The starting design was an antibody Fv modelled against the bacterial endoribonuclease YbeY.

Target: MKLVIQNVSGQRLPGKTSAILNKIFNKFFSKKLKEITVRFVSDRQMIELNGQFKNKKYSTDVLAFDSGDIAVCIDAAKRQCRELKHSLRRELLHLAVHGLLHIEGMSDDTEKKRELMNIKTEKLLDASASR

Starting design: VH: EVQLVQSGAEVKKPGASVKVSCKASGYTFTDYILYWVRQAPGQGLEWIGEIDAEDFTTNFNEKFKSRATLTVDTSTSTAYLELSSLRSEDTAVYYCARNSLKAYWGQGTLVTVSS VL: DIQMTQSPSSLSASVGDRVTITCKASQNVDSFVAWFQQKPGKAPKGLIRSATTLLSGVPSRFSGSGSGTDFTLTISSLQPEDFATYYCQQSYDNPDTFGQGTKVEIK

The predicted pose of the binder on its target:
Amino acid sequence: MKLVIQNVSGQRLPGKTSAILNKIFNKFFSKKLKEITVRFVSDRQMIELNGQFKNKKYSTDVLAFDSGDIAVCIDAAKRQCRELKHSLRRELLHLAVHGLLHIEGMSDDTEKKRELMNIKTEKLLDASASR
Amino acid sequence: EVQLVQSGAEVKKPGASVKVSCKASGYTFTDYILYWVRQAPGQGLEWIGEIDAEDFTTNFNEKFKSRATLTVDTSTSTAYLELSSLRSEDTAVYYCARNSLKAYWGQGTLVTVSS
Amino acid sequence: DIQMTQSPSSLSASVGDRVTITCKASQNVDSFVAWFQQKPGKAPKGLIRSATTLLSGVPSRFSGSGSGTDFTLTISSLQPEDFATYYCQQSYDNPDTFGQGTKVEIK
């Protein structure tokens, strides 16, 4: 599986974000897709995407598409990382992996399923963490 | 398993400073924000401030900003709260904490300020 | 600063009772509210984050609801080990602030 990373947000990514994301995705096997694209976007860009493809007029933290495209909102991540008390880098990685798991067929439409997805995401992040 | 282990109780005189340590283990220290909360005897919880262990940025409750310093030593996975110009109303248990899928708290450090 | 006002300040209930604790924010905090439990002489324990998300290892009898300014912690069937003081916290705007606490006593 090939990973493409694009930052179109106009904001800098925390150091090592792309390198760690590559490590995580290199360990991941997709049965359906040969290429995954992760795009880092602003609130404005996310509102446009959500409106265009989901018919919603508000920002969100991550959108994942069956095409293998994952949009991660940096502005949403900045708000969430302070609330969740982890680094911006960890939040961005969490959202990207969350999008990947959704593309691979996991869902989070119940509280139990959301907990399972969060546990699997945390395991993937912890396994790829630099020591 | 995640642990936050704080330094022992302190007795200080008014005007002194105190430095409380919080040694973290069982996780990647630089992935998380550590925050500090205090609790005066018989009182509720009061947020002091936080530090991001990745980029060392801080946020403070304005009440403490002129007297509090938050630092980390990533080589020892240890966070520090220093509070200066101590007063009797600073007598409290001081906690460090870190969140994720669970919330992790240190055991608390009693700081007593009396003449 | 955003004030978090809890109600009631204390309550007494029997084992098996449904207990509801409310928290009002002085302004919109979206869903950036956490709930904590604290027993005498112990550090606080996290229960709920992001208004509704149950933390790992927390019994399912605990639940959170609300958004904006009005938030609720519910214990569906009170157990003897639930005797404690409960705090809400907002992390929407600096500084984080706690409610004043709600003491739950078991009859």

Residues are numbered sequentially along each chain; those marked VH or VL belong to the antibody, and all others to YbeY. Every structure and outcome here reflects a computed prediction, with nothing measured in the laboratory.

The Fv sat across the end of a target helix and the following loop, K85 to S87. VH E50 and VL D96 each formed salt bridges with R82 and K85, while VH D31 paired with R90 and VH E54 with R89. CDR-H1 made backbone hydrogen bonds to the loop, and VL covered R79, E83 and L84. Each new design was compared with the best so far, the working design.

## Design 1: VL 32

VL F32→W scored far below the starting design. The phenylalanine had rested against R79 and E83, and with tryptophan the complex could not be placed reliably. The larger ring may not have fitted beside the helix.

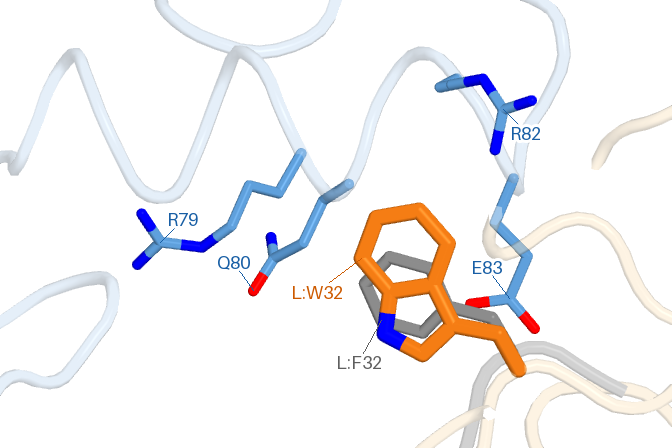
VL F32→W near R79, R82 and E83, with the old side chain gray, the new one orange and target residues blue. Throughout, dashed lines are the polar contacts of just the one model drawn; the text follows the consensus of the predictions, so the two can differ.

## Design 2: VL 49 and 50

VL R49→F + VL S50→F also scored far below the start. The arginine had lain against L84, and the serine had hydrogen-bonded to E83. No dependable binding mode emerged. A phenyl ring cannot replace a hydroxyl's hydrogen bond, although either swap could have been responsible.

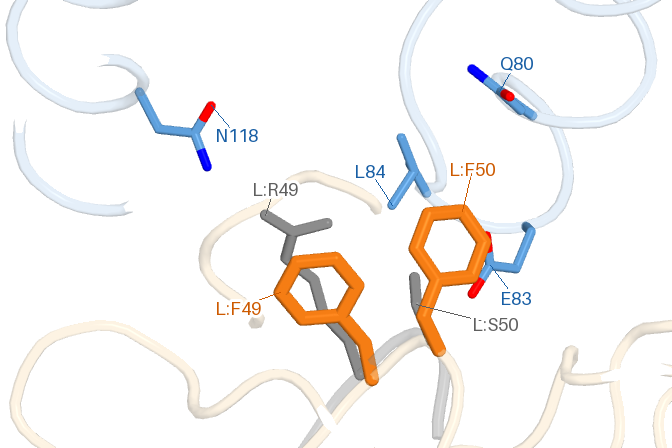
VL R49→F + VL S50→F laid onto the earlier pose, near E83 and L84.

## Design 3: VL 32 and 91

With VL F32→W + VL S91→I, the design fell far below the start, and its placement was uncertain. VL S91 had touched E83 and made a backbone hydrogen bond with R82. Since the tryptophan alone had already done comparable harm, little could be learned about the isoleucine.

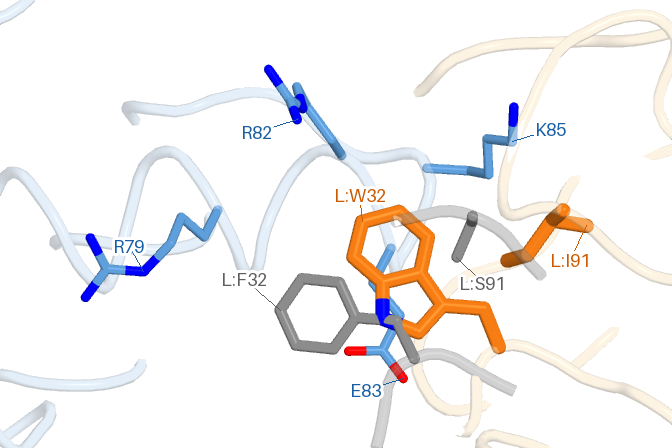
VL F32→W + VL S91→I near R79, R82 and E83.

## Design 4: VH 35 and VL 91

VH Y35→W + VL S91→Q scored far below the start. Both swaps enlarged residues near the central salt bridges, where VH Y35 had flanked K85 and VL S91 had met R82. Crowding was plausible, but the prediction gave no trustworthy arrangement to inspect.

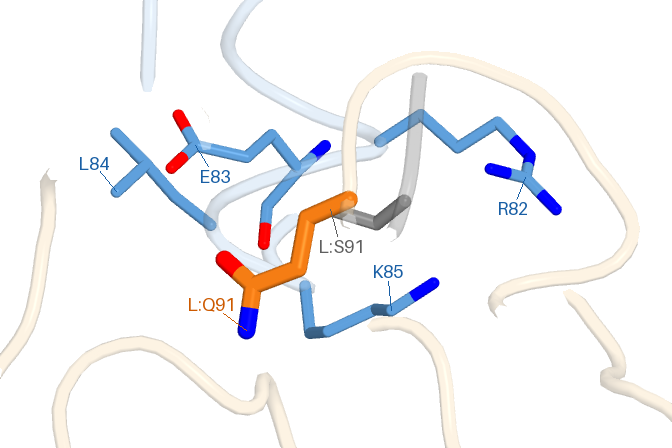
VL S91→Q laid onto the earlier pose, near R82, E83 and K85.

## Design 5: VH 28 and 33

VH T28→I + VH I33→Y scored far above the start and became the working design. Threonine had only grazed A129, whereas isoleucine settled against it, a suitable nonpolar partner for alanine. The tyrosine kept its predecessor's backbone hydrogen bond to K85 and its contacts with K85 and H86.

Elsewhere, VH S100 gained hydrogen bonds to H86 and the L84 backbone, while contacts from VH D52, VL F32 and VL R49 were lost. The loop may have seated better, but neither swap could be credited alone.

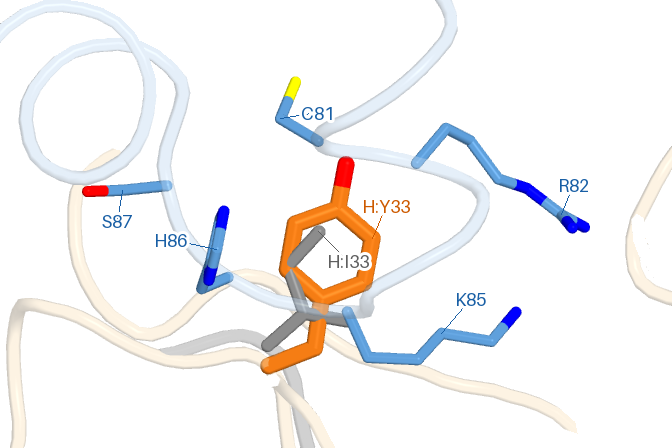
VH I33→Y near R82, K85 and H86.

## Design 6: VH 99 and 101

VH N99→L + VH L101→F scored above the working design and replaced it. In CDR-H3, the new leucine still lay against K85, whose hydrocarbon stem can suit a nonpolar neighbour. VH L101 had reached N118 and E122; phenylalanine kept both and added L84, H86 and H94. The ring appeared to fill this patch more completely, though its contribution was not isolated.

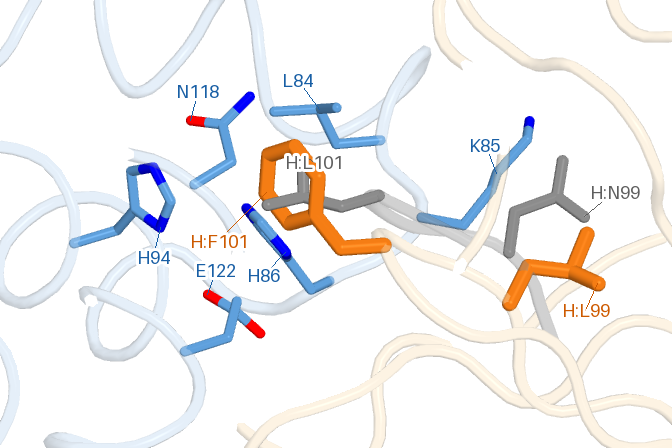
VH N99→L + VH L101→F near L84, K85, H86, H94 and E122.

## Design 7: VH 32 and VL 53

VH Y32→H + VL T53→I came in below the working design. The tyrosine had leaned on H86 and R90 and hydrogen-bonded to the latter, whereas the shorter histidine only brushed them. VH S100 also lost its hydrogen bonds to L84 and H86. VL 53 remained marginal, exchanging a faint contact with E111 for one with E115, so the histidine seemed the likelier cause.

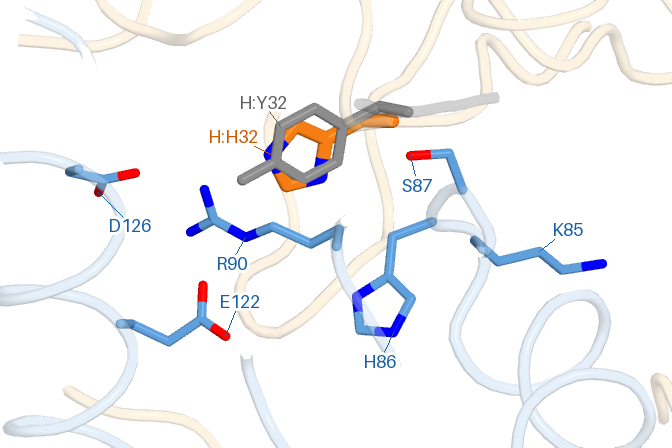
VH Y32→H near H86, S87 and R90.

## Design 8: VH 28 and VL 94

VH I28→V + VL N94→Y scored level with the working design and was not kept. Valine preserved the contact with A129, and tyrosine lay against R82, which asparagine had only skimmed. The extra contact brought no net gain, though opposing effects could have cancelled.

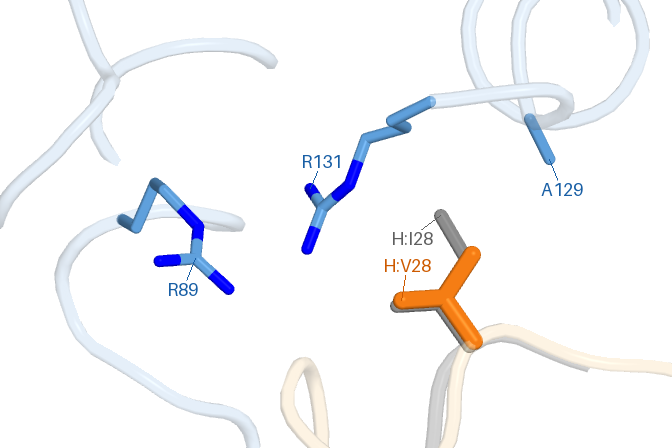
VH I28→V near A129 and R131.

## Design 9: VH 30

VH T30→V scored above the working design and was carried forward. The swap replaced a hydroxyl with a methyl group in CDR-H1. Both residues made only glancing contact with S87 and R89, so the contacts did not explain the gain.

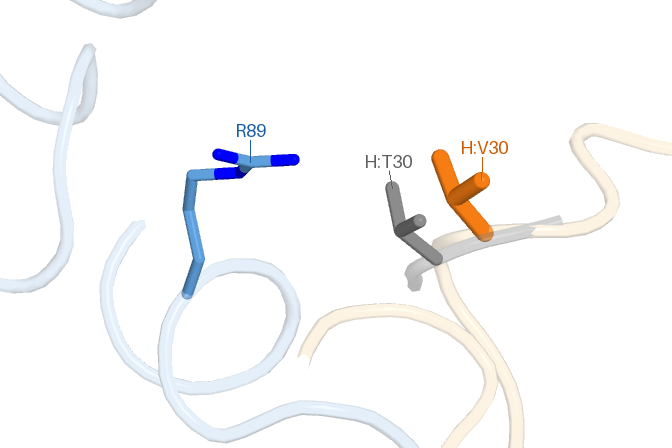
VH T30→V near R89.

## Design 10: VH 32 and VL 96

For VH Y32→W + VL D96→W, the result was far below the working design, with no reliable docking. The swaps removed the hydroxyl available to R90 and the carboxylate paired with R82 and K85. Replacing that charge with a bulky ring was probably costly, but the two effects could not be separated.

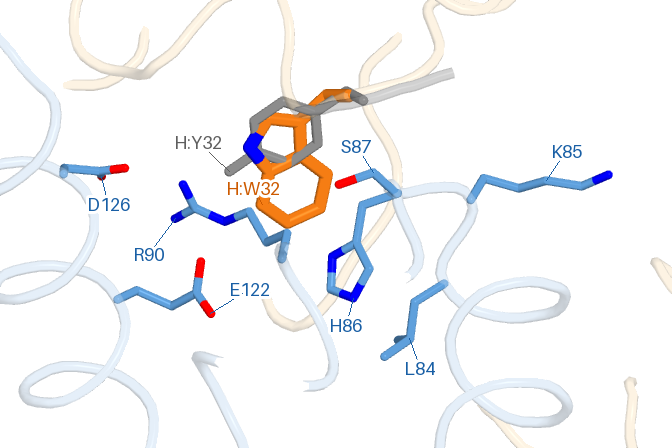
VH Y32→W near H86 and R90.

## Design 11: VH 100

VH S100→V scored far below the working design and left the binding mode unresolved. Serine had hydrogen-bonded to H86 and, through its backbone, to L84. Valine lacks the hydroxyl and branches close to the backbone, so it may have both removed a bond and crowded the loop.

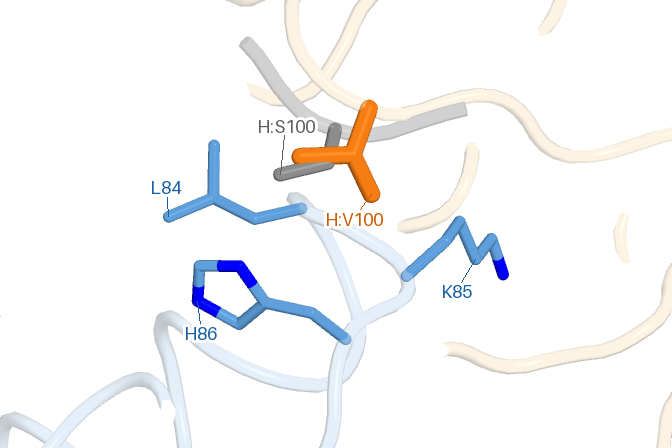
VH S100→V near L84, K85 and H86.

## Design 12: VH 33 and 101

VH Y33→I + VH F101→L, restoring two starting residues, scored far below the working design. The tyrosine by now also reached R82; isoleucine lost this contact while retaining K85 and H86. Leucine kept E122 but gave up L84, H86 and H94. This supported the value of the two rings together, without showing which mattered more.

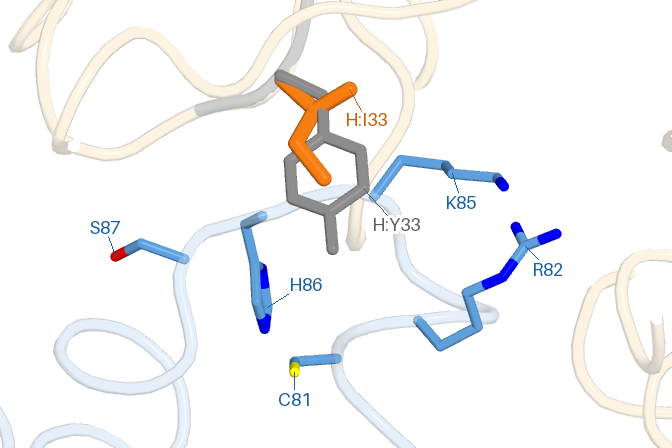
VH Y33→I near R82, K85 and H86.

## Design 13: VH 32 and 35

VH Y32→F + VH Y35→N scored below the working design. Phenylalanine touched H86 and R90 but could not hydrogen-bond to the arginine. Asparagine stayed against K85 and added a hydrogen bond to it. However, VH E54 lost its salt bridge with R89, and VH E50 and VH L99 lay less closely against K85. The new bonds apparently did not offset these losses.

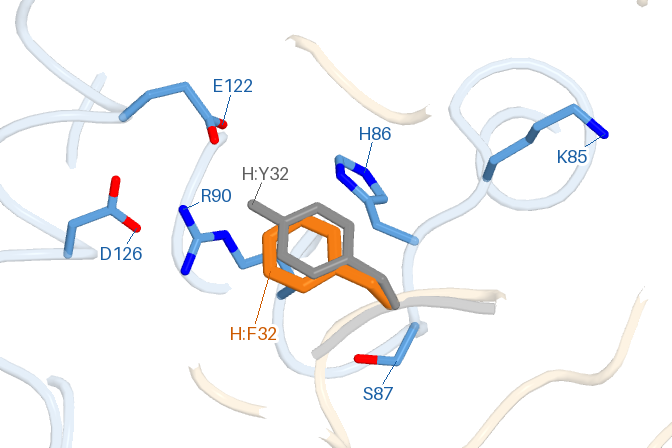
VH Y32→F near H86 and R90.

## Design 14: VH 33 and VL 50

VH Y33→Q + VL S50→D landed far below the working design, and no convincing complex was predicted. Glutamine removed the ring that had lain along R82, K85 and H86. Aspartate put a negative charge where serine had hydrogen-bonded to E83, inviting repulsion. Either could account for the drop.

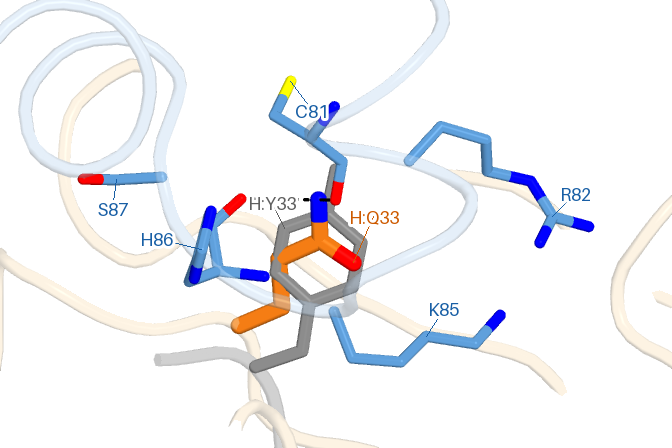
VH Y33→Q near R82, K85 and H86.

## The resulting design

Design 9 was the best overall, scoring far above the start with a confidently predicted interface. It carried VH T28→I + VH T30→V + VH I33→Y + VH N99→L + VH L101→F, with VL unchanged.

Final design: VH: EVQLVQSGAEVKKPGASVKVSCKASGYIFVDYYLYWVRQAPGQGLEWIGEIDAEDFTTNFNEKFKSRATLTVDTSTSTAYLELSSLRSEDTAVYYCARLSFKAYWGQGTLVTVSS VL: DIQMTQSPSSLSASVGDRVTITCKASQNVDSFVAWFQQKPGKAPKGLIRSATTLLSGVPSRFSGSGSGTDFTLTISSLQPEDFATYYCQQSYDNPDTFGQGTKVEIK

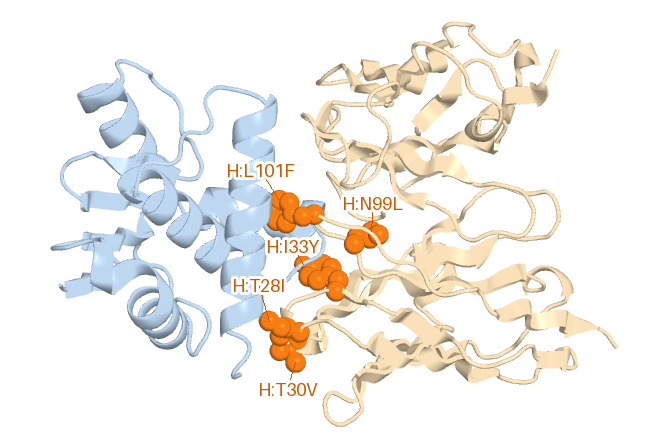
The final complex, with the target pale blue, the binder pale orange and side chains that differ from the start as orange spheres.

The predictions favored a binder that surrounds the R82 to S87 segment and meets its basic surroundings with acids: VH E50 and VL D96 for R82 and K85, VH D31 for R90 and R131, and VH E54 for R89. They favored aromatic rings at VH 33, along K85 and H86, and VH 101, against L84, H86 and H94. Aliphatic side chains suited VH 28, 30 and 99.

Hydroxyls appeared valuable at VH S100 facing H86, VH Y32 facing R90 and VL S50 facing E83. Single swaps argued against valine at VH 100 and tryptophan at VL 32. Paired swaps argued more tentatively against replacing VH Y35 or VL D96, enlarging VL S91, or placing a ring or an acid at VL 50.